Side-chain replacements in an antibody Fv modelled against an ATP synthase alpha subunit domain

Target sequence: MEEQVAVMWAMQNGYLDAVPVDRVKEYQLKLQDWLQTRKTALLGAIREKKELDKDLESQLKAALDEFKTTWR

Starting design: VH: EVQLVESGAEVKKPGASVKVSCKASGYTSGLHTITWVRQAPGQGLEWMGWIIEELDFKNYAQRLQGRVTMTTDTSTSTAYMELRSLRSDDTAVYYCARIYFEYSGGRLRKKVPWGQGTLVTVSS VL: DIQMTQSPSSLSASVGDRVTITCRASQSISSFLNWYQQKPGKAPKLLISAASYLQSGVPSRFSGSGSGTDFTLTISSLQPDDFATYYCQQTFDVDRTFGQGTKLEIK

Co-folded model of the target and the binder:
Amino acid sequence: MEEQVAVMWAMQNGYLDAVPVDRVKEYQLKLQDWLQTRKTALLGAIREKKELDKDLESQLKAALDEFKTTWR
Amino acid sequence: EVQLVESGAEVKKPGASVKVSCKASGYTSGLHTITWVRQAPGQGLEWMGWIIEELDFKNYAQRLQGRVTMTTDTSTSTAYMELRSLRSDDTAVYYCARIYFEYSGGRLRKKVPWGQGTLVTVSS
Amino acid sequence: DIQMTQSPSSLSASVGDRVTITCRASQSISSFLNWYQQKPGKAPKLLISAASYLQSGVPSRFSGSGSGTDFTLTISSLQPDDFATYYCQQTFDVDRTFGQGTKLEIK
């Protein structure tokens, strides 16, 4: 659930728009795995709150920006 | 592509509630985000909130907190927006949009279809 | 709350002209900005996401640029189909506020 929220939020905010359409699936799967290994506290907070407040959105932006630097 | 059809125009009195529906046809599998936007006559666009279908995960505009409820019914591919305690300044056209990925030929493409809009008039 | 100010409020231009519409945020929003086109009586259409990413099916004469507080939408060679009102929207904050709109008339 919380990983899907993160991916849908990324899509909604244009993070996937730079990814070639034939690699979007790969990006999505790698992002989900990376969040589960590196951002467990963030994912836990998303699950508990059931909404994205300003603090959680800020953390999610930072996580997505960090993942972006590792994507090739 | 998914097409969105919204419910018909409504006339309400102040203090009443309205529930606008947004039915998707040609629905594909996968998660959809539904966003609601309204536009008062002769005015600009106002974001109302979003909900992720099936996940019951949503955010509402601060201005509308406590008055708005967004829900989905996956069995009918329909999203709902309910606005309570209506005031004359809630007179507007209410639009829904869906954001989703469409998979075809090994490619995922973002799609953002919109409904035709629903006029809600709140008589003073 | 993040206020989005568009300029101009309206403009007239001829087919073939290069048109620039600007949007200014009351605080830095990084690149979290969308551009929409809306024709009279129709729903809005997303043109550009994340300040610069052209959406599928949008003609290549449309482009977006900027980050921080100042953003532009450019139409490189205006076509009759481009008569519309254009809105920016910040997606940086939880409340995803729109600018007031820019009406483009073709003359």

The target is an ATP synthase alpha subunit C-terminal domain-containing protein from a Verrucomicrobiota bacterium. The site comprises a helical face bearing Val5, Met8 and Met11, the stretch from Asp17 to Lys25, and the loop around Leu52 with the helix that follows it. Binder residues are marked HC (heavy chain) or LC (light chain), unmarked residues are the target's, and numbering is sequential along each chain. All structures and outcomes here are computational predictions that no experiment has checked.

The first trial puts isoleucine in place of HC Leu31, glutamine in place of HC Glu54 and phenylalanine in place of LC Tyr53. The leucine rests on Gln4 and Met8, the glutamate has no persistent partner, and the tyrosine lies against Asp17 and Ala18. Our calculations indicate that the combination strongly disfavors complex formation. The model finds no reliable binding arrangement, so there are no contacts to show which replacement is responsible.

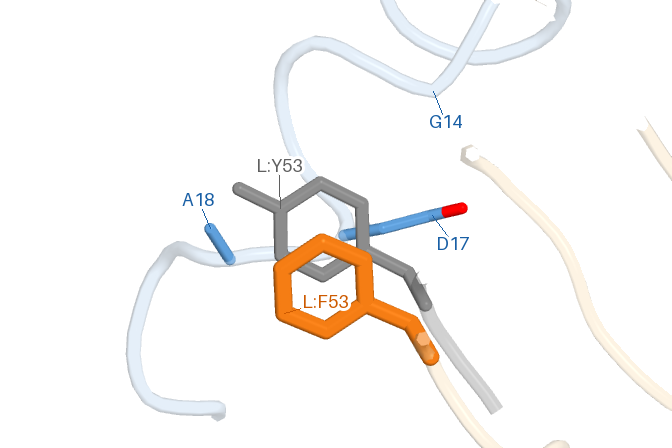
Phenylalanine in place of LC Tyr53 near Asp17 and Ala18, with the old side chain gray, the new one orange and target residues blue. Only one of the repeated predictions is pictured each time, with dashes for its possible hydrogen bonds; a bond that most other predictions lack is treated as absent in the text.

The second trial, again from the starting design, pairs phenylalanine in place of LC Tyr53 with phenylalanine in place of HC Leu108, which touches Val24 and Lys25 and forms a backbone hydrogen bond with Val21. On this prediction, the pair would make binding stronger, and it becomes the best design so far. Both rings keep their predecessors' contacts, which leaves the gain unexplained, although the tyrosine hydroxyl appears dispensable.

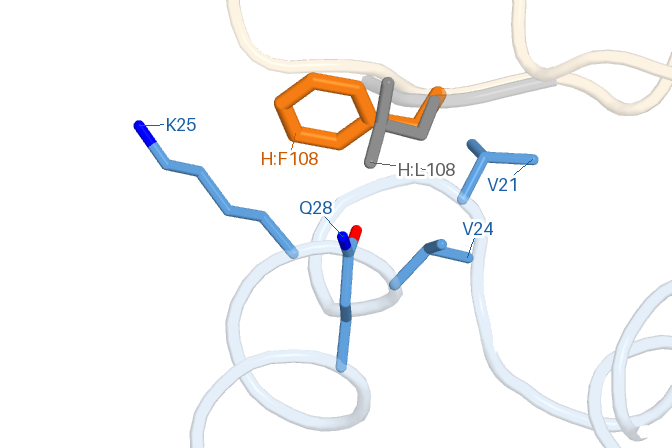
Phenylalanine in place of HC Leu108, with Val21, Val24 and Lys25.

The third trial puts phenylalanine in place of HC Leu31, beside Gln4 and Met8, and leucine in place of both HC Phe101 and LC Phe92. HC Phe101 covers Met11, Leu16 and Val24, while LC Phe92 lies against Lys61 and hydrogen-bonds to it through its own backbone. In the presence of these replacements, predicted binding appears diminished. HC Phe31 keeps the same partners, but HC Leu101 no longer reaches Val24 and LC Leu92 loses the hydrogen bond. Either loss could contribute.

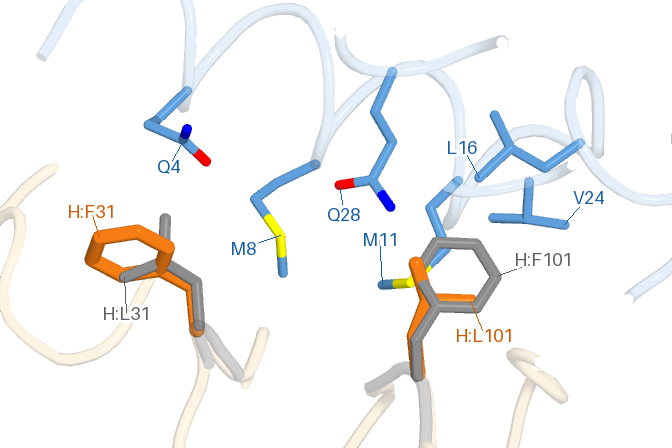
Leucine in place of HC Phe101 and phenylalanine in place of HC Leu31, with Gln4, Met8, Met11, Leu16 and Val24.

The fourth trial combines leucine in place of HC Phe101 with methionine in place of HC Phe57, whose ring sits among Val5, Ile46, Lys50, Glu51 and Leu52. With this pair, the modelled association seems to improve, and both are carried forward. The smaller residues give up Val24 and Ile46 respectively, but HC Lys58 gains a backbone hydrogen bond with Lys50, and HC Leu55 shifts from Met1 to Gln4 and Val5. Flexible methionine may let the two backbones settle together. The previous setback now seems more attributable to HC Phe31 or LC Leu92.

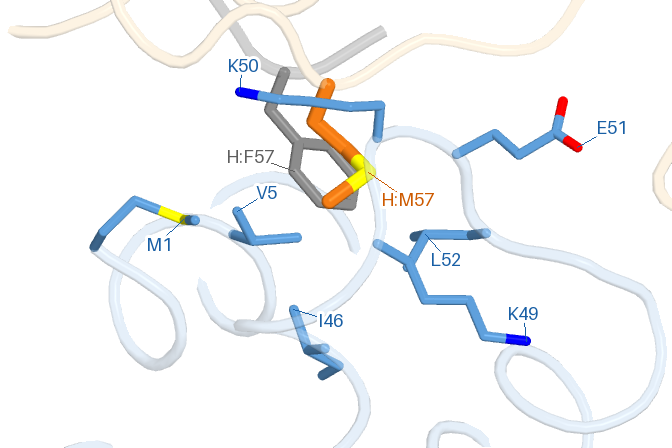
Methionine in place of HC Phe57, with Val5, Ile46, Lys50, Glu51 and Leu52.

The fifth trial puts tryptophan in place of both HC Leu31, on Gln4 and Met8, and HC Asn59, which touches Leu52 and hydrogen-bonds to its backbone and to Glu57. Assessed computationally, this binder falls far short of the best design so far. No dependable complex emerges, plausibly because one or both positions lack room for so large a ring.

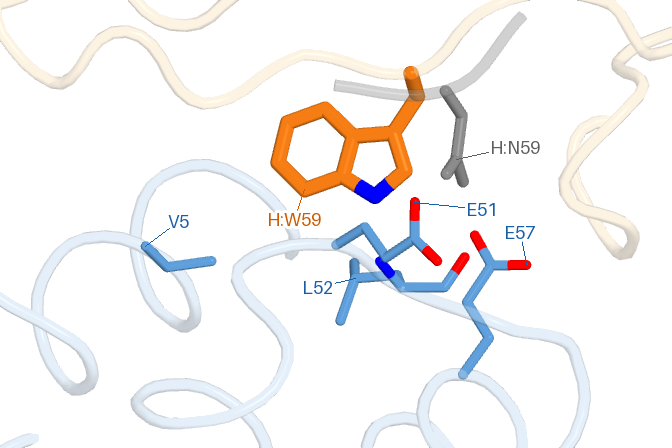
Tryptophan in place of HC Asn59, with Glu51, Leu52 and Glu57.

The sixth trial puts glutamine in place of LC Phe92, the partner of Lys61, and leucine in place of LC Arg96, which hydrogen-bonds to Asn13 and forms a salt bridge with Glu57. The calculations indicate that the pair heavily disfavors the complex. The model cannot place the binder with any certainty. Leucine can supply neither of the arginine's polar interactions, and glutamine offers the lysine no flat face, so either could be the cause.

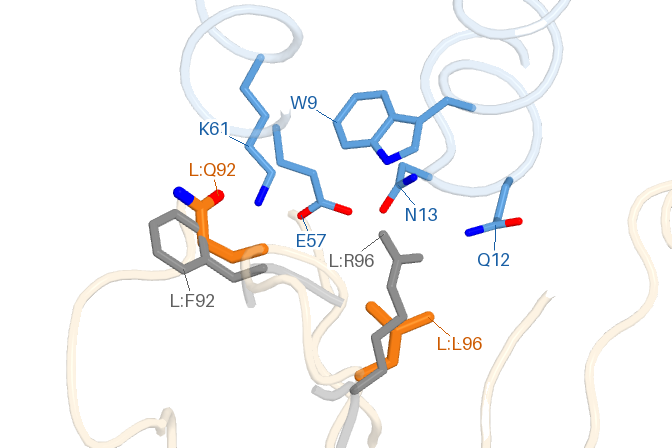
Glutamine in place of LC Phe92 and leucine in place of LC Arg96, with Asn13, Glu57 and Lys61.

The seventh trial puts valine in place of HC Thr33, which only grazes Met8 and Gln12, and phenylalanine in place of HC Met57, which touches Val5 and Lys50 through Leu52. It also puts alanine in place of HC Asn59, the hydrogen-bond partner of Leu52 and Glu57. As predicted here, binding would be stronger, and all three enter the best design so far. HC Val33 sits properly against Met8 and Gln12, and HC Phe57 adds Lys49 and Leu56. HC Ala59 still touches Leu52, HC Lys58 gains a second backbone hydrogen bond, to Leu52, and both it and HC Tyr60 meet Glu51. A smaller residue at HC 59 may let the target loop approach more closely, though no replacement is isolated. The gain comes despite LC Arg96 losing its salt bridge.

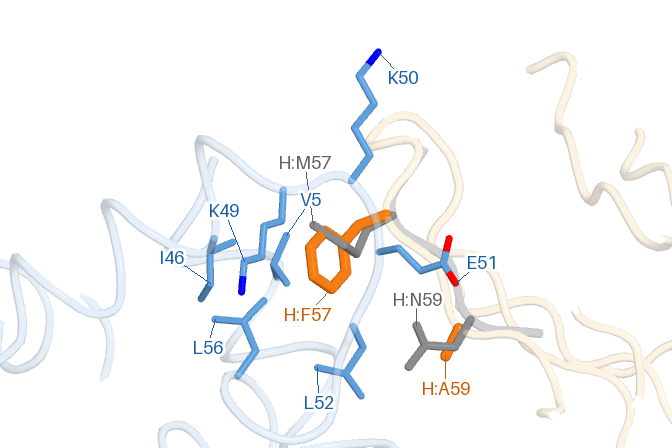
Phenylalanine in place of HC Met57 and alanine in place of HC Asn59, with Val5, Lys49 through Leu52, and Leu56.

The eighth trial puts isoleucine in place of HC Leu31, on Gln4 and Met8, and phenylalanine in place of HC Leu55, on Met1, Gln4 and Val5. In their presence, computed binding appears unaffected, and neither is retained. Both keep the same partners, suggesting some latitude in shape here. Since HC Ile31 and LC Phe53 have now each been tolerated, suspicion for the first trial falls on HC Gln54, which is never tested alone.

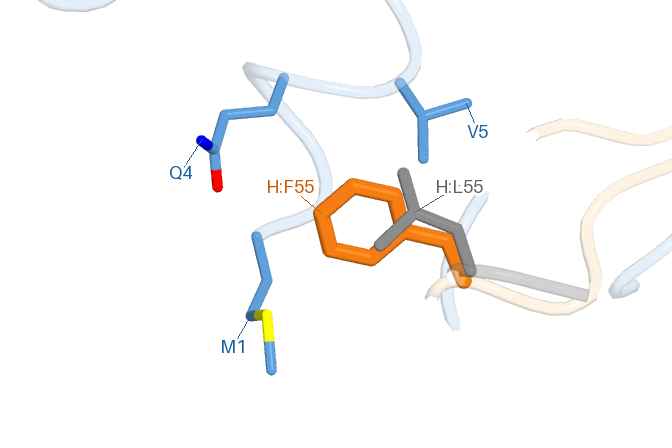
Phenylalanine in place of HC Leu55, with Met1, Gln4 and Val5.

The ninth trial puts leucine in place of HC Phe57, which spans Val5, the Lys49 to Leu52 loop and Leu56, and lysine in place of HC Arg109, which touches Val21. With these replacements, the predicted association seems to deteriorate sharply. The lysine keeps its contact, but HC Leu57 misses Leu52 and Leu56, and HC Ala59 and LC Val94 also part from Leu52. A short, branched side chain probably fills this hydrophobic hollow poorly.

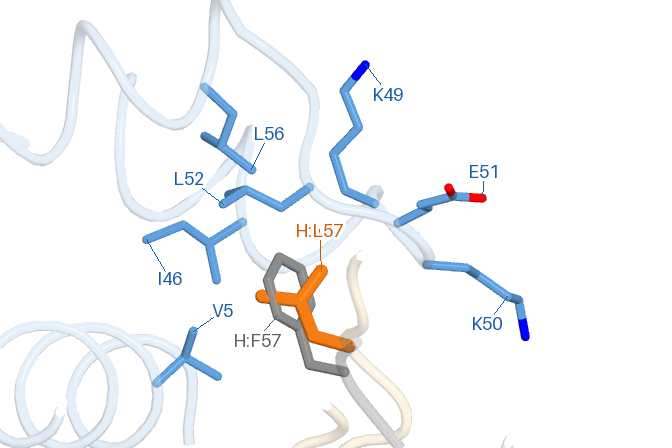
Leucine in place of HC Phe57, with Val5, Leu52 and Leu56.

The tenth trial puts tryptophan in place of HC Leu101, on Met11 and Leu16, and arginine in place of LC Asp93, which lies near the similarly charged Glu57. Assessed in the model, the binder underperforms the best design so far. The tryptophan additionally reaches Val7, Val24 and Gln28, while the arginine ends up near Lys61, exchanging one repulsion for another. That repulsion or crowding by the larger ring may outweigh the added contact.

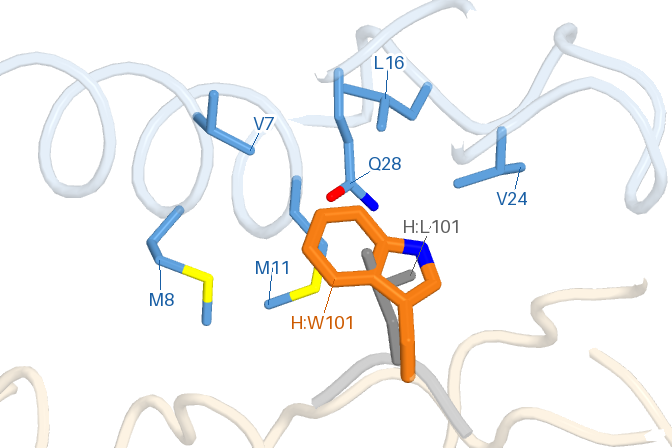
Tryptophan in place of HC Leu101, with Val7, Met11, Leu16, Val24 and Gln28.

The eleventh trial puts isoleucine in place of both HC Phe57, in the hollow beside Leu52, and HC Phe108, on Val24 and Lys25. Our calculations indicate that this disfavors complex formation. HC Ile108 preserves its contacts, whereas HC Ile57 loses Lys49, Glu51 and Leu56. A branched residue at HC 57 is again the likelier cause.

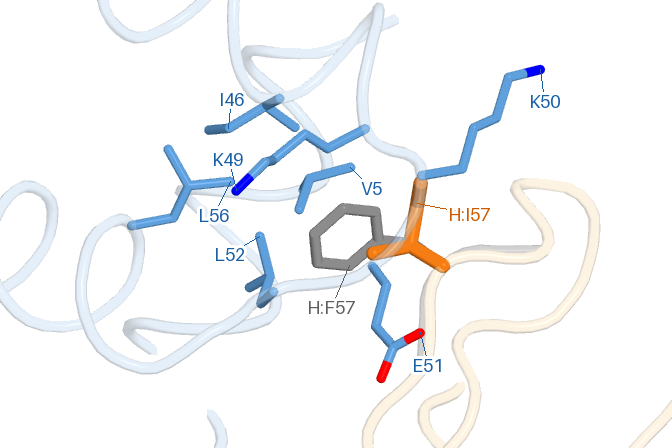
Isoleucine in place of HC Phe57, with Val5, Lys49 through Leu52, and Leu56.

The twelfth trial puts leucine in place of HC Phe108, on Val24 and Lys25, and tyrosine in place of LC Phe92, against Lys61. On this prediction, binding would be essentially no different, and the best design so far stands. Both retain their packing and backbone hydrogen bonds, consistent with either aromatic ring suiting the aliphatic part of Lys61.

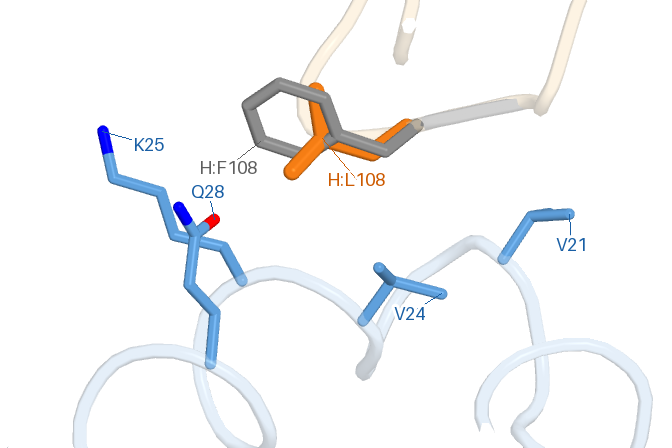
Leucine in place of HC Phe108, with Val21, Val24 and Lys25.

The thirteenth trial pairs the same leucine in place of HC Phe108 with lysine in place of HC Arg107, which rests on Val21 and Asp22. In the presence of this pair, modelled binding appears unchanged, and neither is kept. Their contacts persist. The repeated tolerance of HC Leu108 hints that the second trial's gain owed more to LC Phe53, although the surrounding design has since changed.

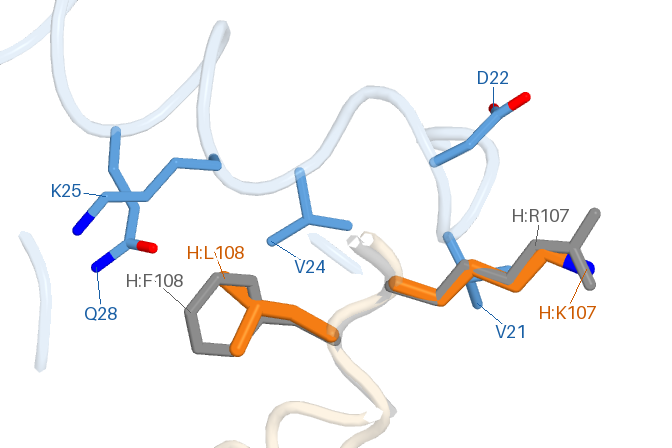
Leucine in place of HC Phe108 and lysine in place of HC Arg107, with Val21, Asp22, Val24 and Lys25.

The fourteenth trial puts arginine in place of HC Lys110, which touches Met11 and forms a salt bridge with Asp17, and tyrosine in place of LC Asp93, near Glu57. With these, the computed association seems to deteriorate. The arginine keeps both interactions and adds a hydrogen bond to the Met11 backbone, the tyrosine only brushes Glu57, and HC Arg109 leaves Val21. The contacts offer no clear explanation, but both trials that remove LC Asp93 have fared worse.

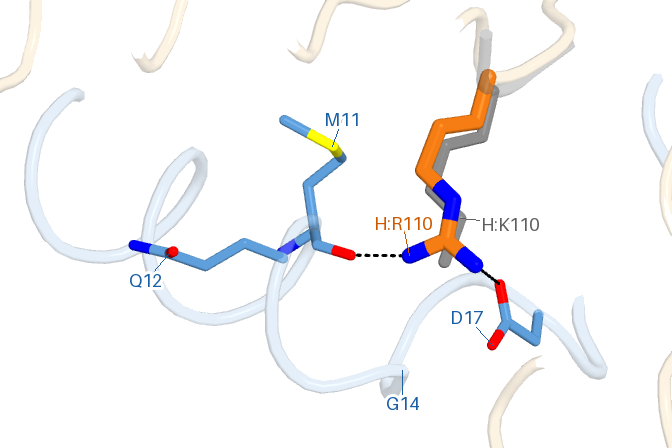
Arginine in place of HC Lys110, with Met11 and Asp17.

The fifteenth trial puts leucine in place of both HC Phe57, beside the Leu52 loop, and LC Phe92, against Lys61. Assessed by prediction, the binder performs far below the best design so far. HC Leu57 loses Lys49 and Leu56, and LC Leu92 again lacks the backbone hydrogen bond. LC Arg96 recovers its salt bridge, but this evidently does not compensate. Each leucine has featured in an earlier decline, so both may contribute.

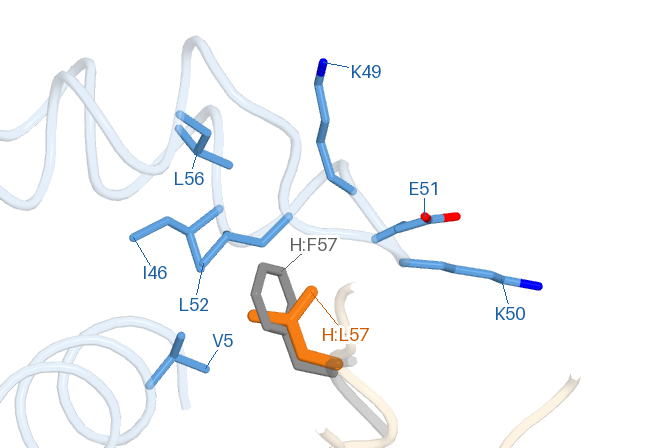
Leucine in place of HC Phe57, with Val5, Lys49, Leu52 and Leu56.

The sixteenth trial puts histidine in place of HC Arg107, on Val21 and Asp22, and valine in place of HC Phe108, on Val24 and Lys25. The calculations indicate that the pair is roughly neutral toward complex formation, and it is not adopted. The histidine keeps both partners, the valine loses Lys25, and HC Tyr103 gains a hydrogen bond to Gln28. The backbone bond to Val21 survives and probably matters more than side-chain size.

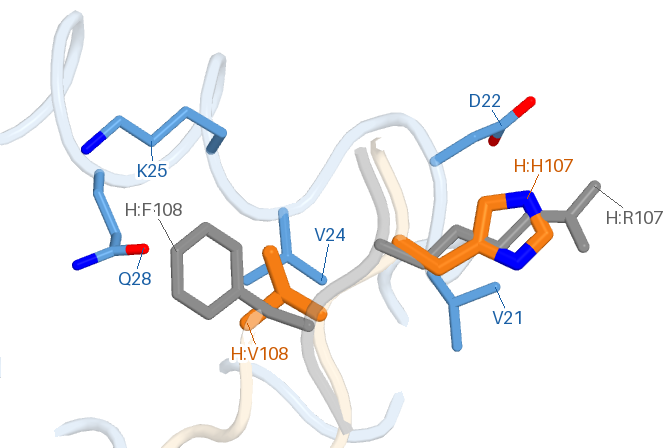
Valine in place of HC Phe108 and histidine in place of HC Arg107, with Val21, Asp22, Val24 and Lys25.

The seventeenth trial puts leucine in place of HC Ile52, on Val5 and Met8, and tyrosine in place of HC Phe57, in the hollow beside Leu52. On this prediction, binding would be weaker. The leucine keeps its partners, while the tyrosine hydrogen-bonds to the Ile46 backbone but loses Lys49 and Leu56. HC Leu55 also leaves Gln4 and Val5. Accommodating the hydroxyl, or the altered branching at HC 52, may displace this binder loop.

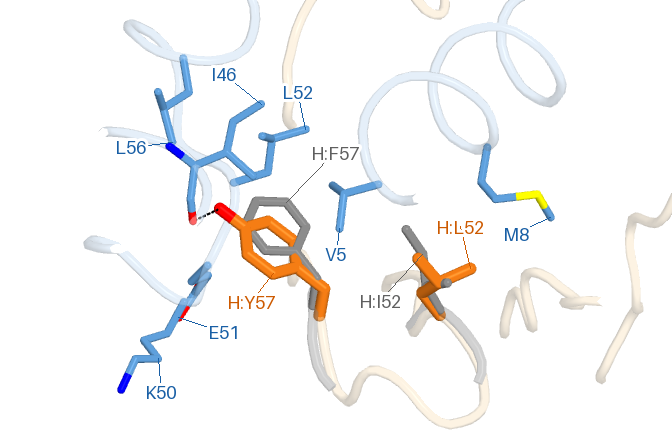
Tyrosine in place of HC Phe57 and leucine in place of HC Ile52, with Val5, Met8, Ile46, Leu52 and Leu56.

The eighteenth trial puts threonine in place of HC Leu31, on Gln4 and Met8, and phenylalanine in place of HC Gly106, which scarcely meets Val21 and Asp22. In their presence, predicted binding appears unaffected, and neither is carried forward. The threonine hydrogen-bonds to Gln4 and still touches Met8, apparently an even exchange, while the new ring makes little contact.

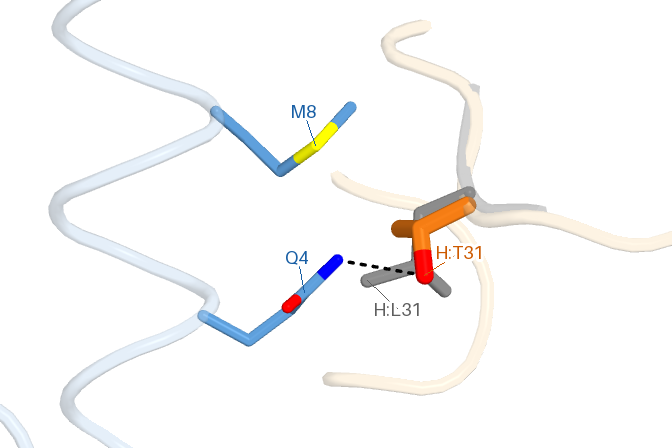
Threonine in place of HC Leu31, with Gln4 and Met8.

The best design overall comes from the seventh trial and is predicted to bind far better than the starting design, with a confidently modelled interface. It differs by HC Val33, HC Ala59, HC Leu101, HC Phe108 and LC Phe53.

Final design: VH: EVQLVESGAEVKKPGASVKVSCKASGYTSGLHVITWVRQAPGQGLEWMGWIIEELDFKAYAQRLQGRVTMTTDTSTSTAYMELRSLRSDDTAVYYCARIYLEYSGGRFRKKVPWGQGTLVTVSS VL: DIQMTQSPSSLSASVGDRVTITCRASQSISSFLNWYQQKPGKAPKLLISAASFLQSGVPSRFSGSGSGTDFTLTISSLQPDDFATYYCQQTFDVDRTFGQGTKLEIK

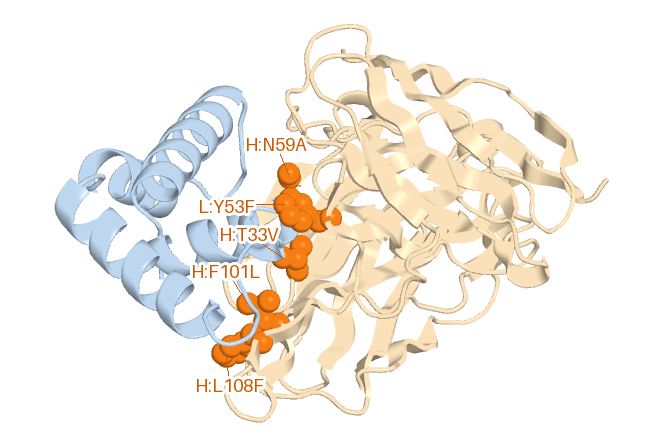
The whole final complex, with the target pale blue, the binder pale orange and side chains that differ from the start as orange spheres.

The predictions favor close hydrophobic packing against the Leu52 loop. Phenylalanine at HC 57 accompanies the best result, together with a small residue at HC 59 and backbone hydrogen bonds from HC Lys58. Methionine is workable at HC 57, whereas designs with leucine, isoleucine or tyrosine there fare worse. The face from Val5 to Met11 suits moderate aliphatic residues, namely HC Val33, HC Ile52 and HC Leu101. On the polar side, the predictions favor retaining HC Lys110 against Asp17, LC Arg96 against Gln12 and Asn13, and an aromatic ring at LC 92 against Lys61, with LC Phe53 over Asp17 and Ala18.

HC 55, HC 107 and HC 108 appear more permissive, with the backbone bond from HC 108 to Val21 present in every variant tried there. HC 31 accepts leucine, isoleucine or threonine. The predictions argue against aromatic bulk at HC 31, tryptophan at HC 59 or HC 101, and replacing HC Glu54 or LC Asp93, although each caution rests on trials with more than one replacement.